Scientist: Which surface of the target does the binder cover?

Colleague: A patch of strands and loops flanked by arginine-bearing helices, on a Streptomycetaceae protein containing a resolvase/invertase-type recombinase catalytic domain. The structures and binding outcomes here all come from computation, not measurement.

Scientist: The target sequence is MVYVCEPDAVVAGRRAEVCRTHAAHRTWWVVDTVIEEQPGLPLQERPGWQRVRTALAQGEVGIVITWDPATVAAGLEDFQALQASFRSRGAVLVAATGTPEAPPPRHDTTA

The starting binder, a 77-residue minibinder, is SEEARRRLRRYIARLVRKMVRVMRRYGVSEEEIREFLRFARENPDSVDEIEADFFSRLQKVLGPRNRGIVRRIFREL

Predicted complex (target, then binder):
């Protein structure tokens, strides 16, 4: 499931397309795209996010793709807490862009 | 630092090995496992992407109704 939260409808549509392309390159099945109708609300009050939570609870989706961590979290720590919450439900939350650096500072890859 | 990079590489290598064992346990094909390993090599900084790719391949075999099994798998990693 793709979730985007942008006040500008043109930007929202473009970002949703990027997220769908991201999933297609990994052969992930995109069953729905949710463009948030009330982007100014706290996450738990957003009607689009409630649709995502309902789909997760019903077993309709297992992977949720956002544009970036800021879409659903105030910062990296909050995004990682949300990811852990998804894992505890047997699901995965991933960002298509602005991939969070690993929580450990040891994220640099090559010597 | 070089020590931090070595520690990260060890962690990712360990994680990927656990994921491969799980995929074999649940009947993911060797072709799918090879593609997962290629993806992990191409995306070495992307733990979240590696986890999502693992999950997607595992879900193909388990189906959507096996959330309880997936939750246990994530706890073991």

How do they meet?

Colleague: Mainly through the binder's third and fourth helices. Its acidic residues pair with target Arg26 and Arg87, while Phe55 and Phe74 lie near target Val92.

Scientist: The first trial puts tyrosine in place of Phe55 and arginine in place of Lys60, both in the third helix. How would you classify it?

Colleague: Neutral for predicted affinity. Tyr55 keeps the phenylalanine's contacts with target Gly62, Ile63 and Val92 but loses Ala91. Arg60 only grazes target Thr27, which the lysine hydrogen-bonded. The starting design remains the current lead.

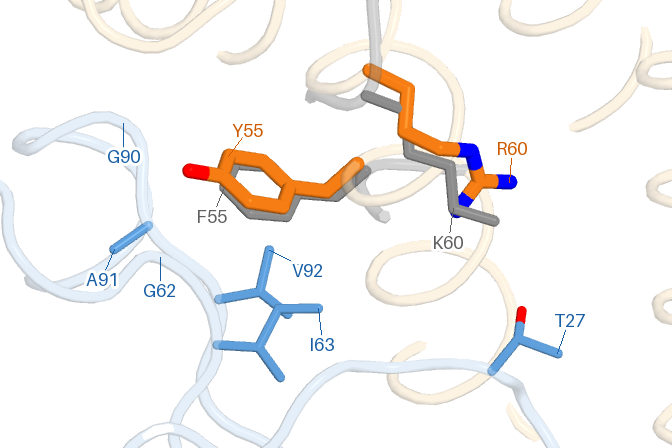
Tyrosine replacing Phe55 and arginine replacing Lys60 near target Thr27, Ile63 and Val92, with old side chains gray, new ones orange and target residues blue. These views use one predicted model apiece and draw its polar contacts as dashes; the description keeps to bonds found in a majority of the models.

Scientist: Does tyrosine in place of Leu8, in the first helix, with glutamate in place of Asp53, in the third, enhance binding?

Colleague: No, predicted binding is about the same. Tyr8 brushes target residues 101 to 103, where leucine had no steady contact. The longer Glu53 hydrogen-bonds to target Trp28, but binder Ser56 loses its own bond there, perhaps an even trade.

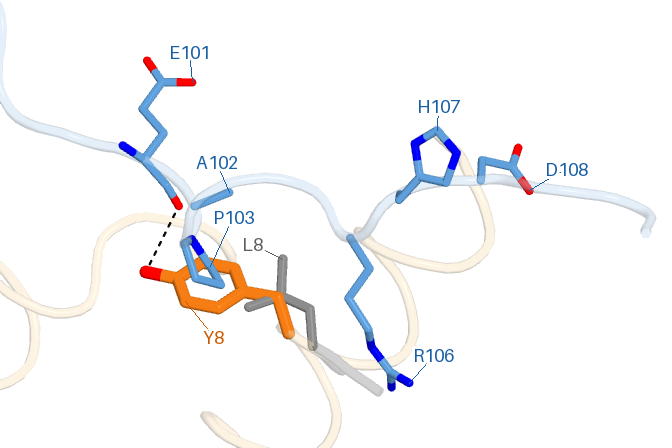
Tyrosine replacing Leu8 near target Glu101, Ala102 and Pro103.

Scientist: Would tyrosine in place of Leu8 alone be preferred?

Colleague: No, neither design is predicted to bind better. The ring now rests on target Ala102, Pro103 and Pro104, while binder Arg67 loses a hydrogen bond to the backbone of target Arg89.

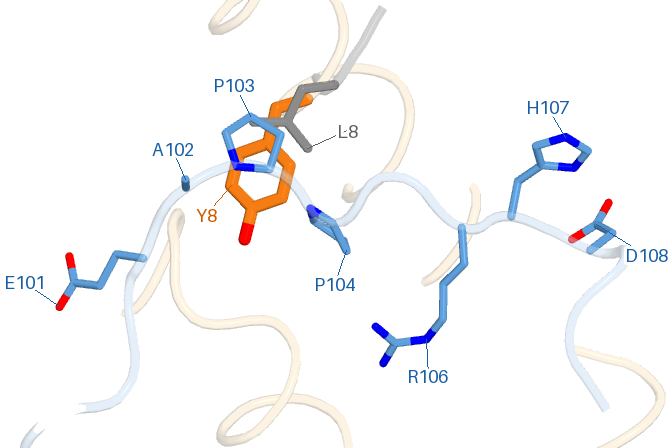
Tyrosine replacing Leu8 beside target Ala102, Pro103 and Pro104.

Scientist: Tell me whether aspartate in place of Arg5, with tyrosine in place of Phe55, affects binding.

Colleague: It doesn't appear to in the predictions. Position 5, in the first helix, has no steady contact either way. Tyr55 again keeps most of the old contacts, suggesting that either ring suits this nonpolar patch.

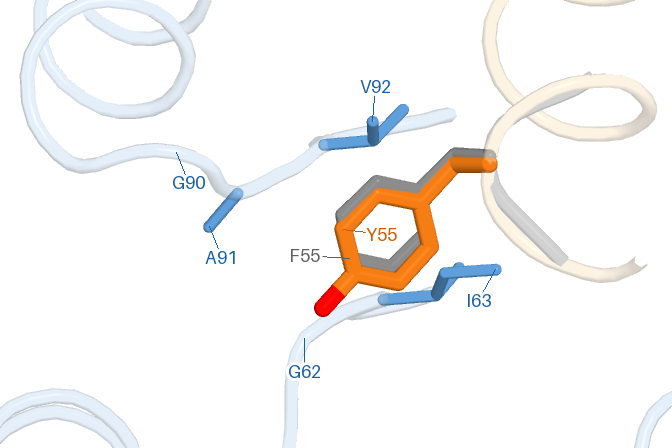
Tyrosine replacing Phe55 beside target Gly62, Ile63 and Val92.

Scientist: With glycine in place of Asp45 and alanine in place of Val70, does it bind less well?

Colleague: No, it is expected to bind just as well. Loop position 45 stays clear of the target, and in the fourth helix the smaller alanine still reaches target Gly90, as valine does.

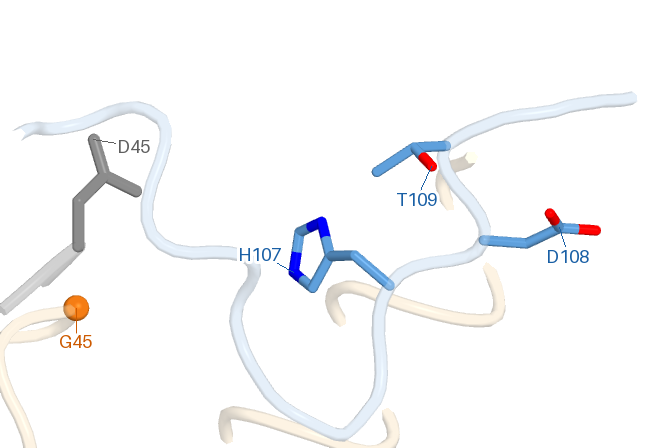
Glycine replacing Asp45 near target His107, Asp108 and Thr109.

Scientist: Does tyrosine in place of Arg7, with histidine in place of Arg9, weaken the interaction?

Colleague: No, the modelled interaction is essentially unaffected. Neither first-helix position holds the target before or after, although the binder shifts and its Leu8 and Tyr11 meet target prolines. The current lead is still the starting design.

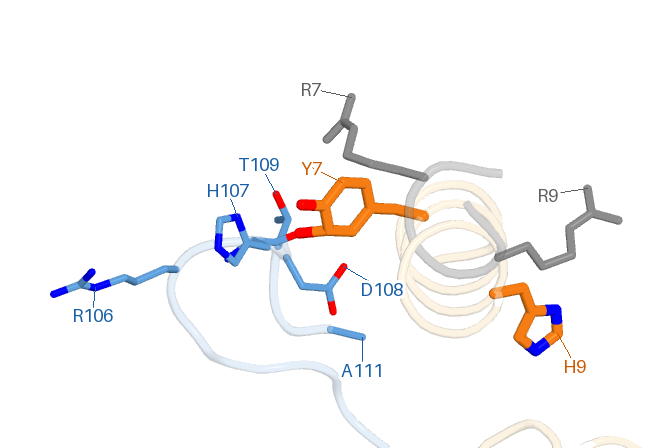
Tyrosine replacing Arg7 and histidine replacing Arg9 near target Arg106, His107 and Asp108.

Scientist: How would you classify glutamate in place of Asp53 with valine in place of Phe74?

Colleague: Affinity-enhancing, by prediction. Glu53 hydrogen-bonds to target Trp28, which aspartate only skims. In the fourth helix, Val74 keeps target Gly90 but gives up Arg87 and Val92. The binder resettles, bringing its Glu51 against Val92 and its Ala52 against target Ile63. Losing the bulky ring may allow that, though valine is not tested alone. Both changes enter the current lead.

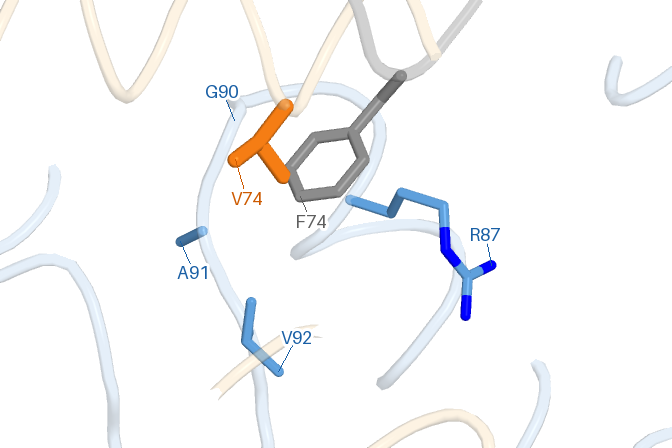
Valine replacing Phe74 near target Arg87, Gly90 and Val92.

Scientist: Does aspartate in place of Phe39, with tyrosine in place of Arg71, enhance binding?

Colleague: No, predicted binding drops sharply, with no reliable placement of the binder. In the current lead, Phe39 of the second helix lies against target Arg26, and Arg71 of the fourth hydrogen-bonds to the backbone of target Leu56, Val61 and Arg89. Losing either could be responsible.

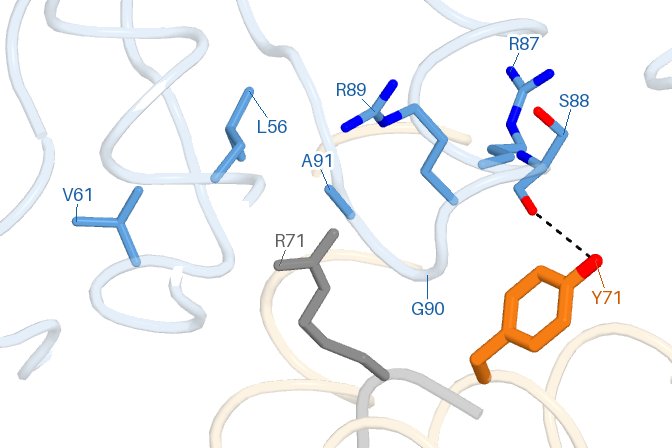
Tyrosine replacing Arg71 near target Leu56, Val61 and Arg89.

Scientist: Would methionine in place of Arg14, with tyrosine in place of Asp48, be preferred?

Colleague: Yes, it is predicted to bind better. Position 14, in the first helix, has no steady contact either way. In the third helix, Asp48 by now touches only target Val94, whereas the broader tyrosine covers Gln83, Val92 and Ala102. The current lead takes both changes.

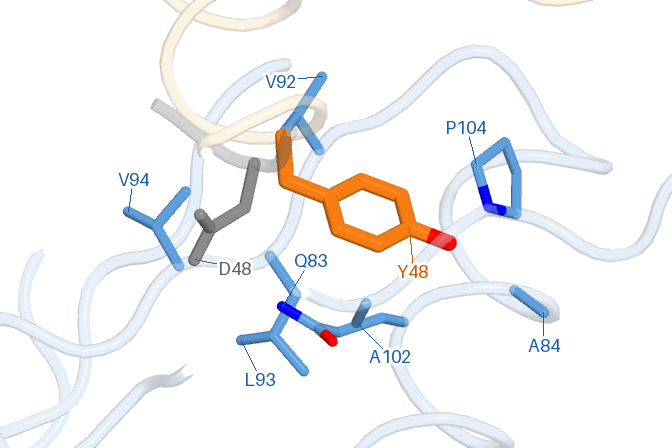
Tyrosine replacing Asp48 near target Gln83, Val92 and Ala102.

Scientist: Tell me whether arginine in place of Glu49, with valine in place of Arg57, both in the third helix, affects binding.

Colleague: It seems to: predicted binding weakens greatly, and the complex has no dependable arrangement. Glu49 hydrogen-bonds to target His22 and forms a salt bridge with Arg26, while binder Arg57 merely brushes target Thr27. Repulsion from Arg26 is a plausible cause, though the changes aren't separated.

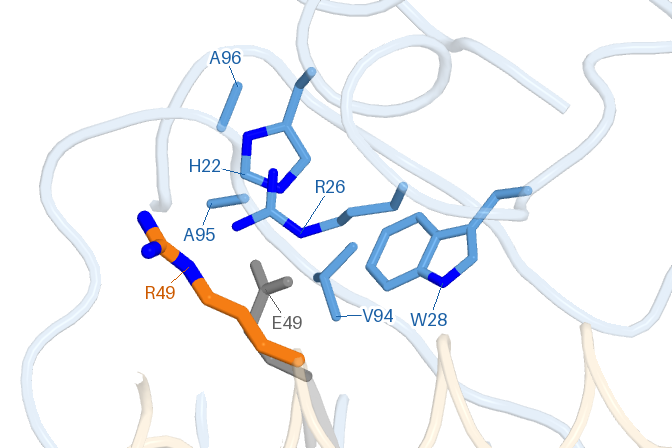
Arginine replacing Glu49 near target His22, Arg26 and Trp28, with the variant laid onto the earlier design's pose.

Scientist: With aspartate back in place of Tyr48, does it bind less well than the current lead?

Colleague: Yes, far less well in the prediction. Aspartate hydrogen-bonds to target Gln83 but loses the ring's contacts with Val92 and Ala102, and binder Val74 lets go of target Arg87. Since Met14 is still present, tyrosine itself matters in this design, and it stays.

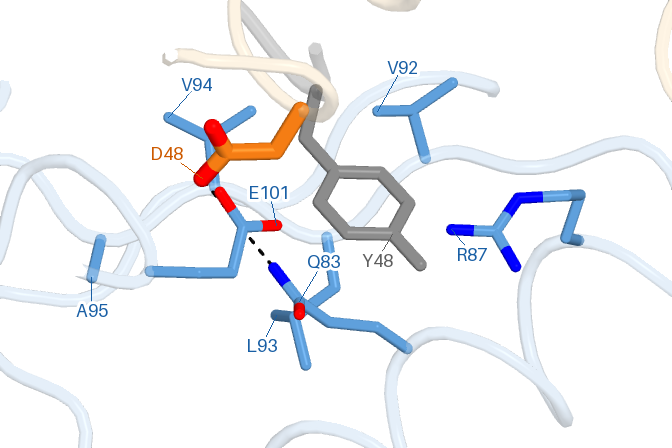
Aspartate replacing Tyr48 near target Gln83, Arg87 and Val92.

Scientist: Does leucine in place of Arg5, with tyrosine in place of Glu51, weaken the interaction?

Colleague: No, the modelled interaction tightens. Position 5 remains away from the target. In the third helix, Tyr51 trades glutamate's salt bridge to target Arg87 for a hydrogen bond, and still lies against Arg87 and Val92. A ring may suit that partly nonpolar surface, but neither change is isolated. Both join the current lead.

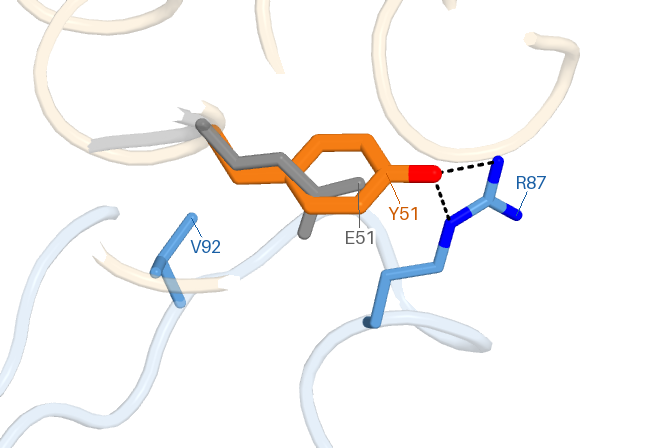
Tyrosine replacing Glu51 beside target Arg87 and Val92.

Scientist: How would you classify serine in place of Leu8 with alanine in place of Val74?

Colleague: Strongly affinity-reducing in the prediction, leaving the binder's position uncertain. Leu8 rests on target Pro104 and Val74 on target Gly90. Both replacements remove nonpolar bulk, which could loosen those contacts or the binder's own fold.

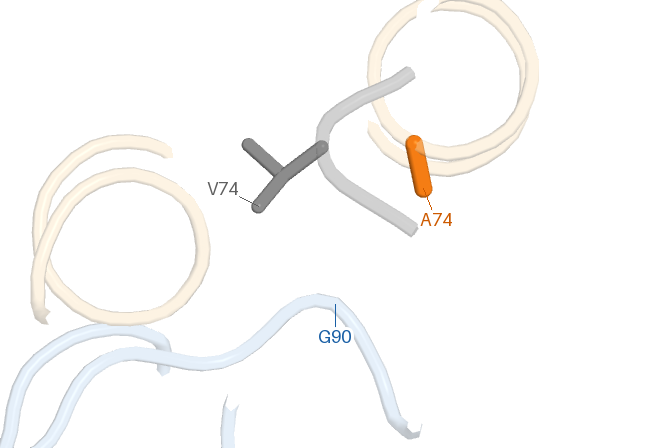
Alanine replacing Val74 near target Gly90, with the variant laid onto the earlier design's pose.

Scientist: Does aspartate in place of Tyr48 enhance binding in this current lead?

Colleague: Yes, this time it enhances predicted binding. Tyr48 now touches only target Gln83 and Arg87. Aspartate hydrogen-bonds to the former and forms a salt bridge with the latter, and binder Glu49 regains its bond to target His22. Probably Tyr51 now supplies the ring against Val92 and, with Glu51 gone, Arg87 is free for another acidic partner. Asp48 is carried forward.

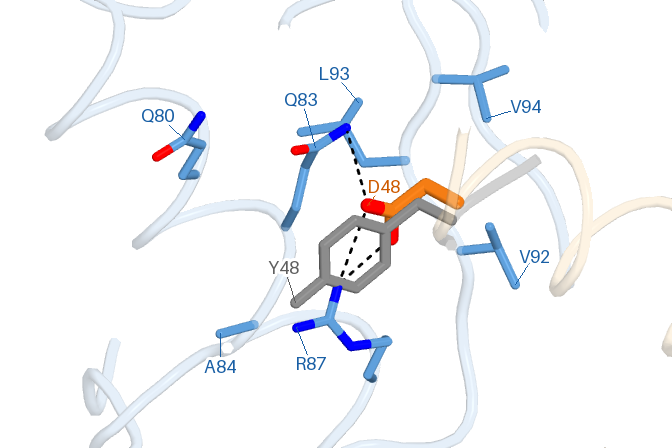
Aspartate replacing Tyr48 beside target Gln83 and Arg87.

Scientist: Would tyrosine in place of Leu8 now be preferred?

Colleague: No, the two are predicted to bind about equally. Leucine touches target Ala102, and tyrosine adds Pro103 without evident benefit. Leucine stays.

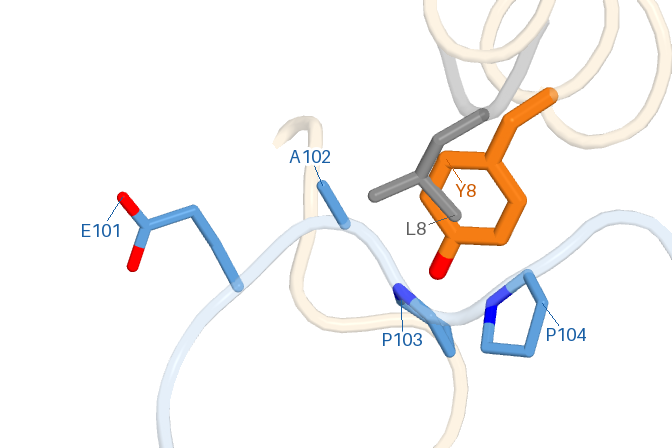
Tyrosine replacing Leu8 beside target Ala102 and Pro103.

Scientist: Tell me whether tyrosine in place of Arg71, with lysine in place of Arg75, both in the fourth helix, affects binding.

Colleague: It seems to: computed binding weakens greatly. Tyr71 hydrogen-bonds to the backbone of target Val61 and Gly62, but loses arginine's bonds to Leu56 and Arg89. Lys75 only skims target Ser88 and Arg89, where arginine lies snugly. Both variants with Tyr71 fare badly, suggesting that arginine's spread of hydrogen-bond donors matters, though each carries another change.

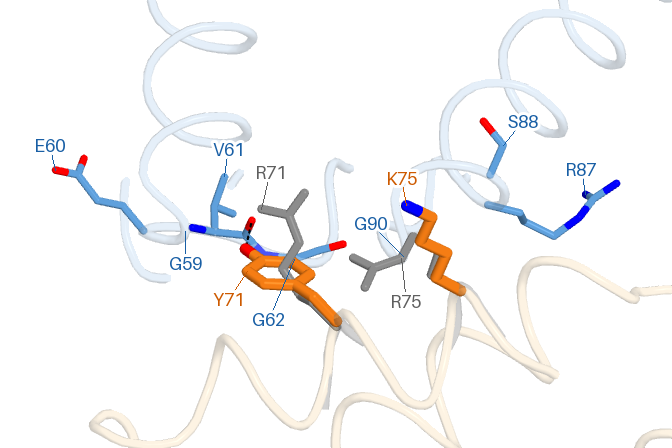
Tyrosine replacing Arg71 and lysine replacing Arg75 near target Val61, Gly62, Ser88 and Gly90.

Scientist: Which design is best overall?

Colleague: The current lead, which differs from the start by Leu5, Met14, Tyr51, Glu53 and Val74. It is predicted to bind far better than the start, with a confidently modelled interface.

Its sequence is SEEALRRLRRYIAMLVRKMVRVMRRYGVSEEEIREFLRFARENPDSVDEIYAEFFSRLQKVLGPRNRGIVRRIVREL

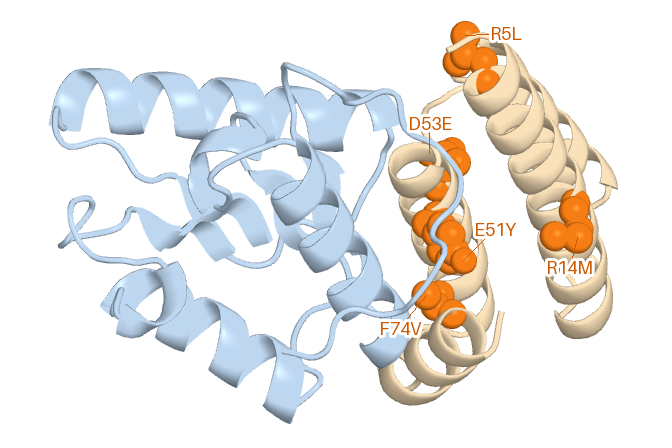
The whole final complex, with the target pale blue, the binder pale orange and side chains that differ from the start as orange spheres.

Scientist: So what does this target want from a binder?

Colleague: The predictions favor a third helix that mixes acids with rings: Glu49 toward target His22 and Arg26, Glu53 toward Trp28, and phenylalanine or tyrosine at 55 over Gly62 and Ile63. Near target Gln83, Arg87 and Val92, they favor Asp48 alongside Tyr51, but Tyr48 when 51 is glutamate, so those positions are best chosen together.

In the fourth helix, they favor Arg71 for the target's exposed backbone, Val74 against Gly90, and Arg75 along Ser88 and Arg89. From paired changes, and so less certainly, they advise against a positive charge at 49, aspartate at 39, tyrosine at 71, and shrinking Leu8 and Val74 together.